The starting design is a 126-residue nanobody modelled against an ArsR/SmtB family transcription factor from Micromonosporaceae. No binder here has been made or tested, so all structures and binding effects are predictions.

Target sequence: MAESDRSATNEPIDTAAAVLQALASPIRLRIVLDVIDQEATAGELAERLGVGYTTLAKHLRHLRVAGLVRRRRSANHVRYVATPSAVLLVRAIFVTTGPDGEHGTQVRGALPRH

Starting nanobody: QVQLVESGGGLVQAGGSLRLSCAVSGRTFGASPKGWFRQAPGKEREFVATILVLFDLTLYADSVKGRFTISRDTAKNMVFLQMNSLKIEDTALYYCAVSENPSPTGPRRPENYDYWGQGTQVTVSS

Predicted complex (target, then binder):
Amino acid sequence: MAESDRSATNEPIDTAAAVLQALASPIRLRIVLDVIDQEATAGELAERLGVGYTTLAKHLRHLRVAGLVRRRRSANHVRYVATPSAVLLVRAIFVTTGPDGEHGTQVRGALPRH
Amino acid sequence: QVQLVESGGGLVQAGGSLRLSCAVSGRTFGASPKGWFRQAPGKEREFVATILVLFDLTLYADSVKGRFTISRDTAKNMVFLQMNSLKIEDTALYYCAVSENPSPTGPRRPENYDYWGQGTQVTVSS
Repeated sequence: MAESDRSATNEPIDTAAAVLQALASPIRLRIVLDVIDQEATAGELAERLGVGYTTLAKHLRHLRVAGLVRRRRSANHVRYVATPSAVLLVRAIFVTTGPDGEHGTQVRGALPRH
Repeated sequence: QVQLVESGGGLVQAGGSLRLSCAVSGRTFGASPKGWFRQAPGKEREFVATILVLFDLTLYADSVKGRFTISRDTAKNMVFLQMNSLKIEDTALYYCAVSENPSPTGPRRPENYDYWGQGTQVTVSS
């Protein structure tokens, strides 16, 4: 993002790039995968993913700012869940590496496993 | 560490029903595929059913379609297998399995599942 001679703009392309940047992290991708089918508190996610709470909270903020998770208050707890946008994006990512192989067998029987 | 504990097996007459349960605990993705496999004495472990959670898809072996239903309770992190119209050939040790790959290339293949339970015996008598 250059600010040399103009004000920054929030063009749709810049927004899309920021969303992709938020998913370009193994930890953030794992967080999204964990909260697609379930809600979770930050503490539950930290425990399940084996990361420190402070580190997890920073990743959750990054995902939330990018619109990939949202917060829901329930009594004394804040719970996180993947947004519909995050679900669609993650499905698309894994379609290119997964279910097409289930139908097209990207890894043929001729490829040895070591 | 991921732990899988199956329950609900037993002895049942042909034509009867059983419901298997699998409690999943430990560090696993919510979107991890969760499935059931079975192994009869002297045979290889074979696919029964799986949920591809990321895609909200279920897959069944042809031999159990229309008779078995896989389902889950997300809040309790449990997976179930409802087995109806049981046949003698359904007799086997039934295993619950979970994959760390949200989209395995071969979701019917046992080698694509990373965590396994100890199994619960299902015996169908005539």

Numbering runs sequentially along each chain, without an antibody scheme. The nanobody's CDR1 loop lies against the target's helical residues R30, L33 and R48. CDR2 and CDR3 cover a largely hydrophobic patch formed by target L33, V90, R91, F94 and V95, while the framework reaches loop residues D37 and Q38. All substitutions are in the binder, and each mutant is built on and compared with the running best.

## Mutant 1

Q: Binder L54, in CDR2, nestles among target L33, V90, R91 and F94, and its backbone hydrogen-bonds to R91. What does L54W do?

A: The predicted effect is strongly negative, and the mutant cannot be placed reliably on the target. Tryptophan is hydrophobic too, but its rigid double ring probably fits poorly where leucine sits.

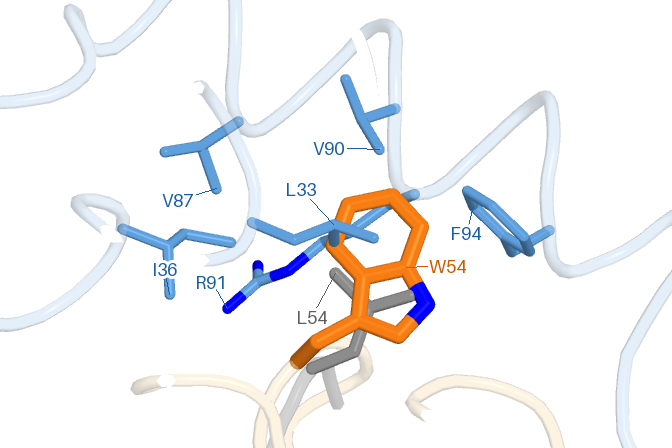
L54W near target L33, V90, R91 and F94, with the old side chain gray, the new one orange and target residues blue. In every panel, a dashed line is a polar contact in that particular model; a bond that most other predictions lack is treated as absent in the text.

## Mutant 2

Q: In CDR1, R27 rests on target R48 and hydrogen-bonds to its backbone, while G30 grazes target L33, D34 and D37. In CDR3, S103 lies against target F94 and hydrogen-bonds to its backbone. How do R27L, G30R and S103N fare together?

A: The predicted effect is positive, and this mutant becomes the running best. The nanobody repositions, with L27 only brushing R48 and N103 keeping serine's contacts. Binder R30 meets D37 and hydrogen-bonds through its backbone to D34, though it approaches the like-charged R48. Binder T28 gains a hydrogen bond to target R30, and binder F29 reaches D34. Closer CDR1 contact may explain the gain, but no single substitution can be credited.

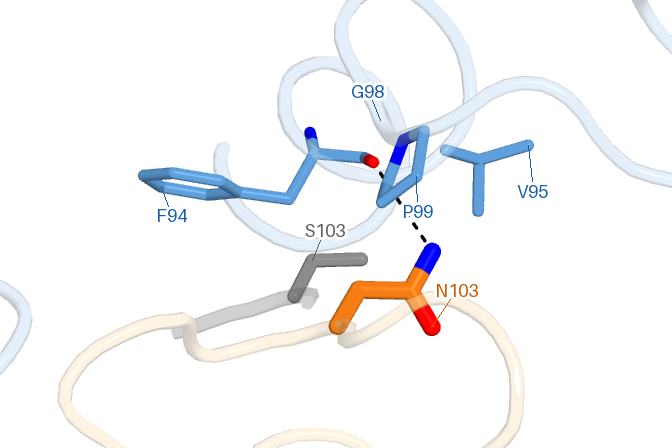
S103N beside target F94, V95, G98 and P99.

## Mutant 3

Q: Binder R30 now contacts target D34 and D37, close to R48. What follows from R30Y?

A: This has a negative predicted effect. Tyrosine leans on target Q38 instead, binder T28 loses its hydrogen bond to target R30, and framework T74 no longer rests on D37. A flexible, positive side chain seems to suit this acidic stretch better than an aromatic ring, even with R48 nearby.

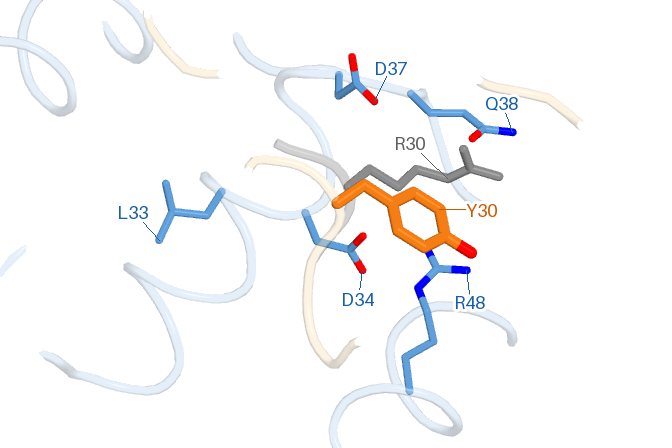
R30Y among target D34, D37, Q38 and R48.

## Mutant 4

Q: Binder T28 hydrogen-bonds to target R30, binder R30 contacts D34 and D37, and L54 occupies the hydrophobic patch. What happens with T28Q, R30K and L54W?

A: A large negative effect is predicted, with no dependable binding arrangement. L54W was damaging alone in the starting design and may be enough to explain this, so little can be learned about the CDR1 substitutions.

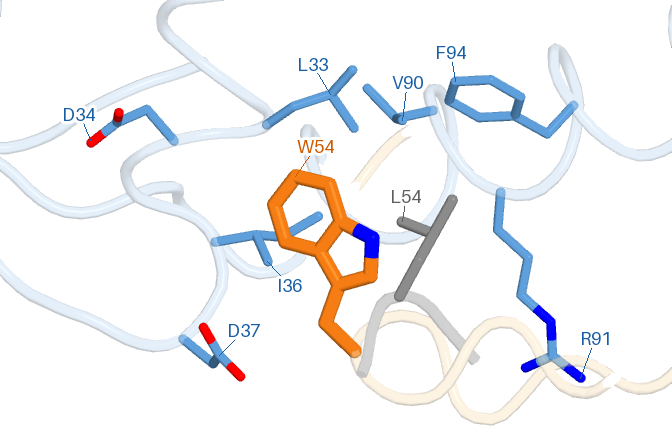
L54W with target L33, I36, V90, R91 and F94.

## Mutant 5

Q: Binder L54 sits against target L33, V90, R91 and F94, D56 skims R91, and T105 in CDR3 touches P99. What is the effect of L54M, D56Y and T105A?

A: The predicted effect is strongly negative, and the complex becomes uncertain. Methionine lacks leucine's branched shape, tyrosine removes a negative charge near R91, and alanine offers P99 less surface. Any of these could contribute.

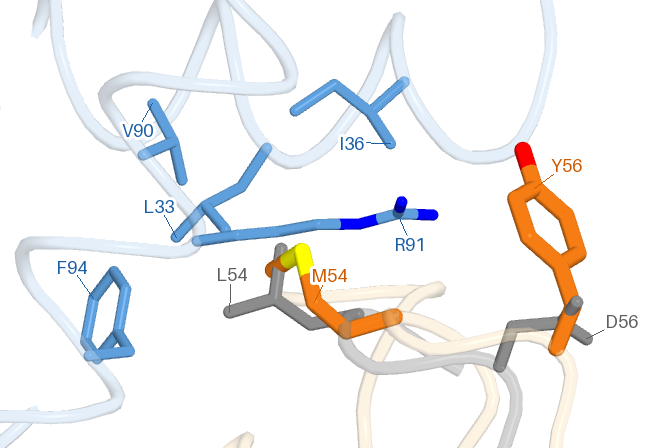
L54M and D56Y near target L33, V90, R91 and F94.

## Mutant 6

Q: Binder N103 lies against target F94 and hydrogen-bonds to its backbone. How does N103F compare?

A: It is strongly negative in the prediction, which finds no convincing placement. Phenylalanine adds bulk and cannot hydrogen-bond through its side chain. The position probably needs a small polar group, despite the aromatic neighbour.

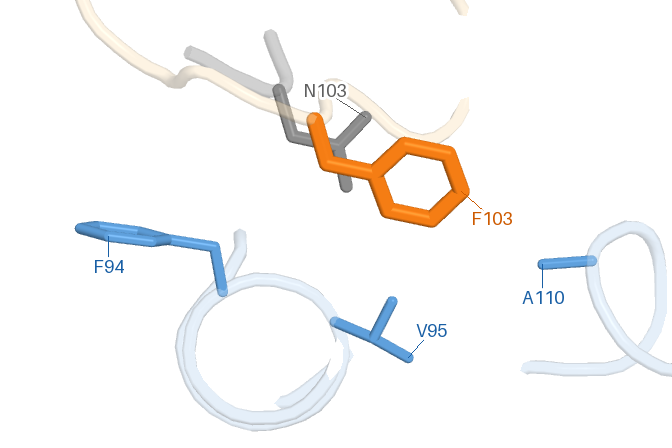
N103F near target F94, V95 and A110.

## Mutant 7

Q: Binder R108, in CDR3, has no persistent contact with the target. What does R108Y do?

A: The predicted effect is negative, and the mutant's position on the target is unresolved. The contacts do not explain this, although an indirect change in CDR3 shape or charge is possible.

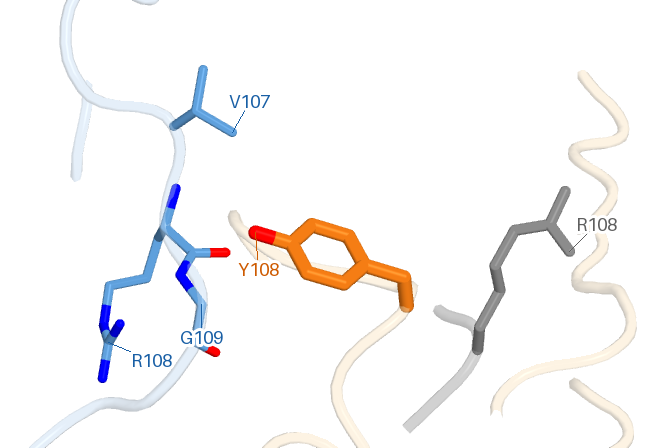
The binder's R108Y with target V107, R108 and G109.

## Mutant 8

Q: Binder T28, in CDR1, hydrogen-bonds to target R30. What comes of T28I?

A: The predicted effect is large and positive, making this the running best. The nanobody settles differently, and I28 forms a backbone-to-backbone hydrogen bond with target R48 in place of the old bond. Binder R30 gains a salt bridge with D34 and hydrogen bonds to the backbones of D34 and Q38, while T74 leaves D37.

Isoleucine keeps threonine's branching but lacks its hydroxyl. Giving up that polar contact may let CDR1 seat better, with much of the benefit arising at neighbouring residues.

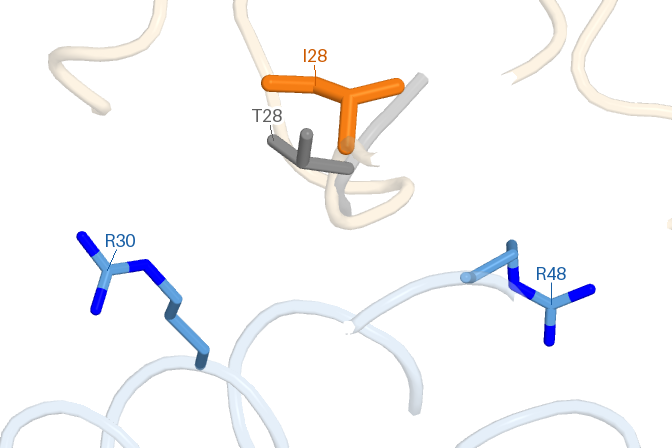
T28I with target R30 and R48.

## Mutant 9

Q: Binder L27 brushes target E47 through G50. Binder R30 forms a salt bridge with D34 and bonds to the backbones of D34, Q38 and E39, while N103 bonds to that of F94. What if L27R, R30G and N103S restore the original residues, leaving I28 in place?

A: The prediction shows a strongly negative effect. In the altered arrangement R27 rests on R48, G30 keeps only its backbone bond to D34, and S103 touches F94 without a hydrogen bond. Binder V53 and T74 meet D37, but I28 loses its bond to R48 and A75 leaves Q38. I28 therefore seems to depend on at least one of the replaced residues, plausibly the arginine at position 30.

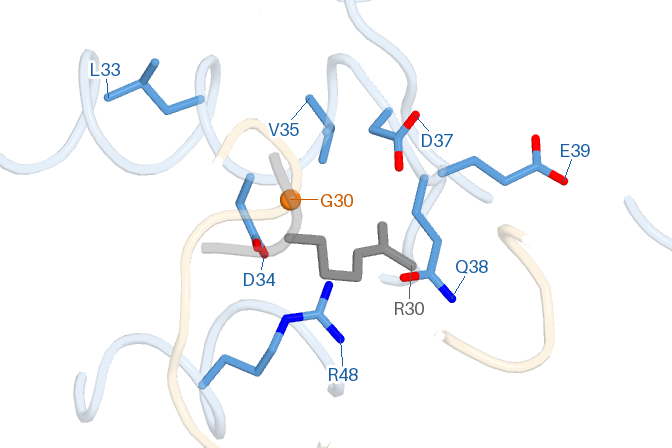
R30G beside target D34, D37, Q38, E39 and R48.

## Mutant 10

Q: Binder L54 contacts target L33, I36, V90, R91 and F94. F55 covers R91 and V95, and P102 in CDR3 lies on L33 and F94. How do L54S, F55D and P102V fare?

A: Their joint predicted effect is strongly negative, leaving no credible docking. Serine and aspartate strip hydrophobic surface from CDR2, and valine removes proline's constraint on CDR3. Poorer coverage of the patch is a likely cause, though the contributions cannot be separated.

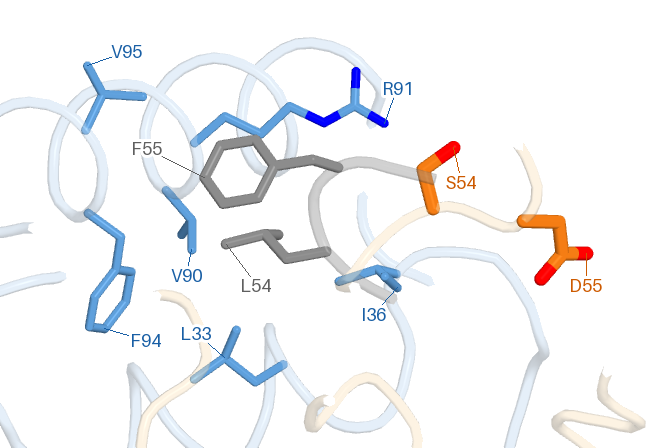
L54S and F55D overlaid on the earlier design's pose, near target L33, R91, F94 and V95.

## Mutant 11

Q: Binder R30 engages target D34, Q38 and E39, L54 fills the patch beside F94, and N112 in CDR3 makes no lasting contact. What results from R30K, L54F and N112S?

A: Together they have a large negative predicted effect, and no binding mode stands out. Lysine keeps the charge but offers fewer hydrogen-bond donors than arginine, while phenylalanine may be too broad for leucine's site. Neither explanation is tested separately here.

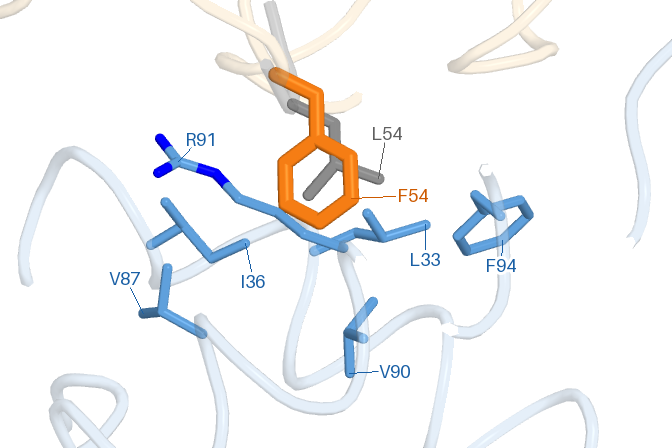
L54F among target L33, I36, V90, R91 and F94.

## Mutant 12

Q: Binder P102 rests against target L33 and F94. What does P102R do?

A: The predicted effect is strongly negative, with the nanobody's placement left in doubt. Arginine puts a long, charged side chain on a hydrophobic surface near target R30. Losing proline's rigidity may also unsettle the loop that carries N103.

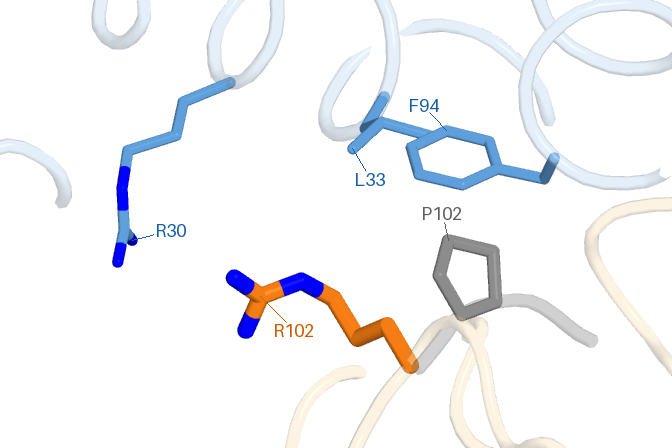
P102R near target R30, L33 and F94.

## Mutant 13

Q: Binder V53, in CDR2, grazes target I36, F55 covers R91 and V95, and N103 bonds to the backbone of F94. What is expected from V53W, F55L and N103V?

A: A strongly negative effect is predicted, without a trustworthy complex. Valine at 103 cannot make a side-chain hydrogen bond, leucine offers less surface than phenylalanine, and tryptophan may crowd CDR2. Which matters most is unclear.

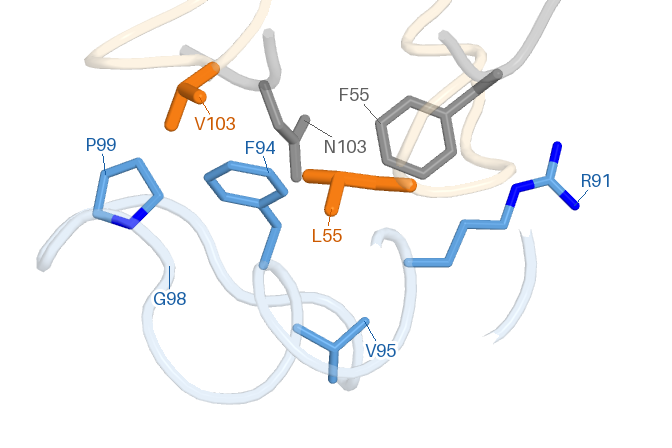
N103V and F55L with target R91, F94, V95 and P99.

## Mutant 14

Q: Binder F29, in CDR1, lies across target R30, L33 and D34. How does F29P fare?

A: Its predicted effect is large and negative. Proline only skims L33 and D34, and the nanobody moves. Binder L27 settles onto R48 and L49, but I28 loses its bond to R48, and binder R30 loses its salt bridge with D34 and its bond to that residue's backbone. The aromatic ring probably anchors CDR1, and proline may distort the loop as well.

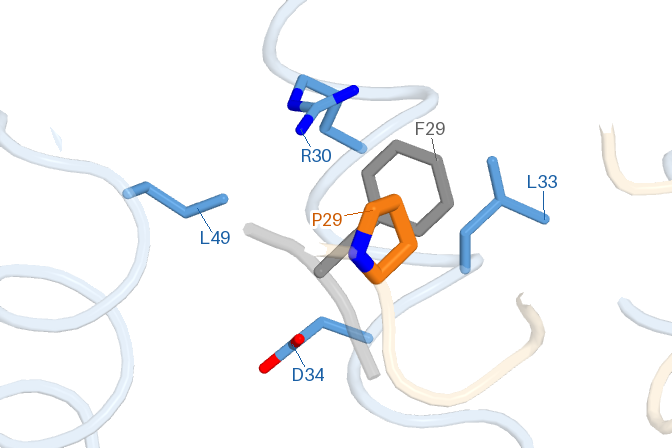
F29P beside target R30, L33, D34 and L49.

## Mutant 15

Q: Binder F55 covers target R91 and V95, while G106 and N112 in CDR3 have no regular target partners. What happens with F55Q, G106S and N112R?

A: The combination is strongly negative in the prediction. Q55 makes only glancing contact with R91, S106 stays clear, and R112 forms a salt bridge with target D100. The nanobody is displaced, costing CDR1 its bond from I28 to R48 and some of its hold on D34. Loss of the aromatic ring is a plausible cause, though the CDR3 substitutions may contribute.

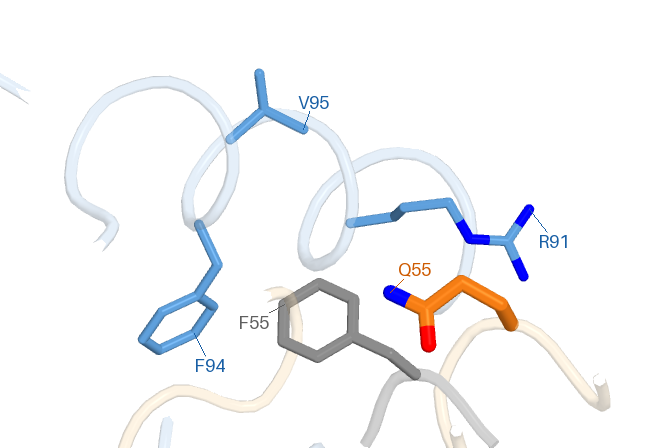
F55Q near target R91, F94 and V95.

## Mutant 16

Q: Binder N103 touches target F94 and hydrogen-bonds to its backbone. What does N103Y do?

A: The predicted effect is strongly negative. Tyrosine spreads over F94, V95 and P99, but the hydrogen bond disappears and binder F29 loses contact with target R30. As with phenylalanine, a large ring seems a poor trade for a short polar side chain.

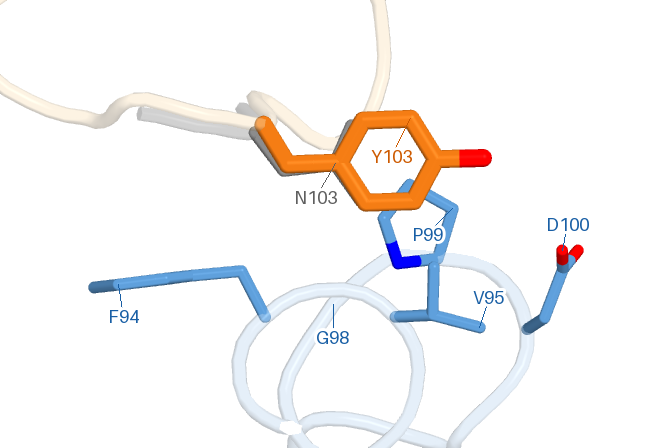
N103Y with target F94, V95, P99 and D100.

## What the target wants

The overall best is mutant 8, which carries R27L, T28I, G30R and S103N. Its modelled interface is confident, and its predicted gain over the starting design is large.

Final nanobody: QVQLVESGGGLVQAGGSLRLSCAVSGLIFRASPKGWFRQAPGKEREFVATILVLFDLTLYADSVKGRFTISRDTAKNMVFLQMNSLKIEDTALYYCAVSENPNPTGPRRPENYDYWGQGTQVTVSS

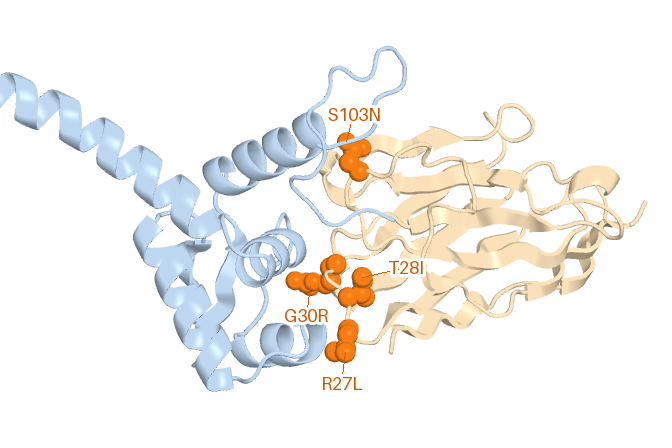
The final complex, with the target pale blue, the binder pale orange and the side chains that differ from the start as orange spheres.

In CDR1, the predictions favor isoleucine over threonine at 28, phenylalanine at 29 against the helix bearing target L33, and arginine at 30 to engage D34 and the Q38–E39 backbone. Binder A31 adds a backbone bond to L33, and framework R72 pairs with target D37.

On the patch around target F94, they favor leucine at 54, proline at 102 and a small hydrogen-bonding residue such as asparagine at 103. Phenylalanine at 55 also looks worth keeping, although it was only replaced alongside other substitutions.

They disfavor tryptophan at 54, aromatic rings at 103, tyrosine at 30 or 108, proline at 29 and arginine at 102. Overall, the predictions favor snug hydrophobic contact and hydrogen bonds to the target's backbone over added bulk.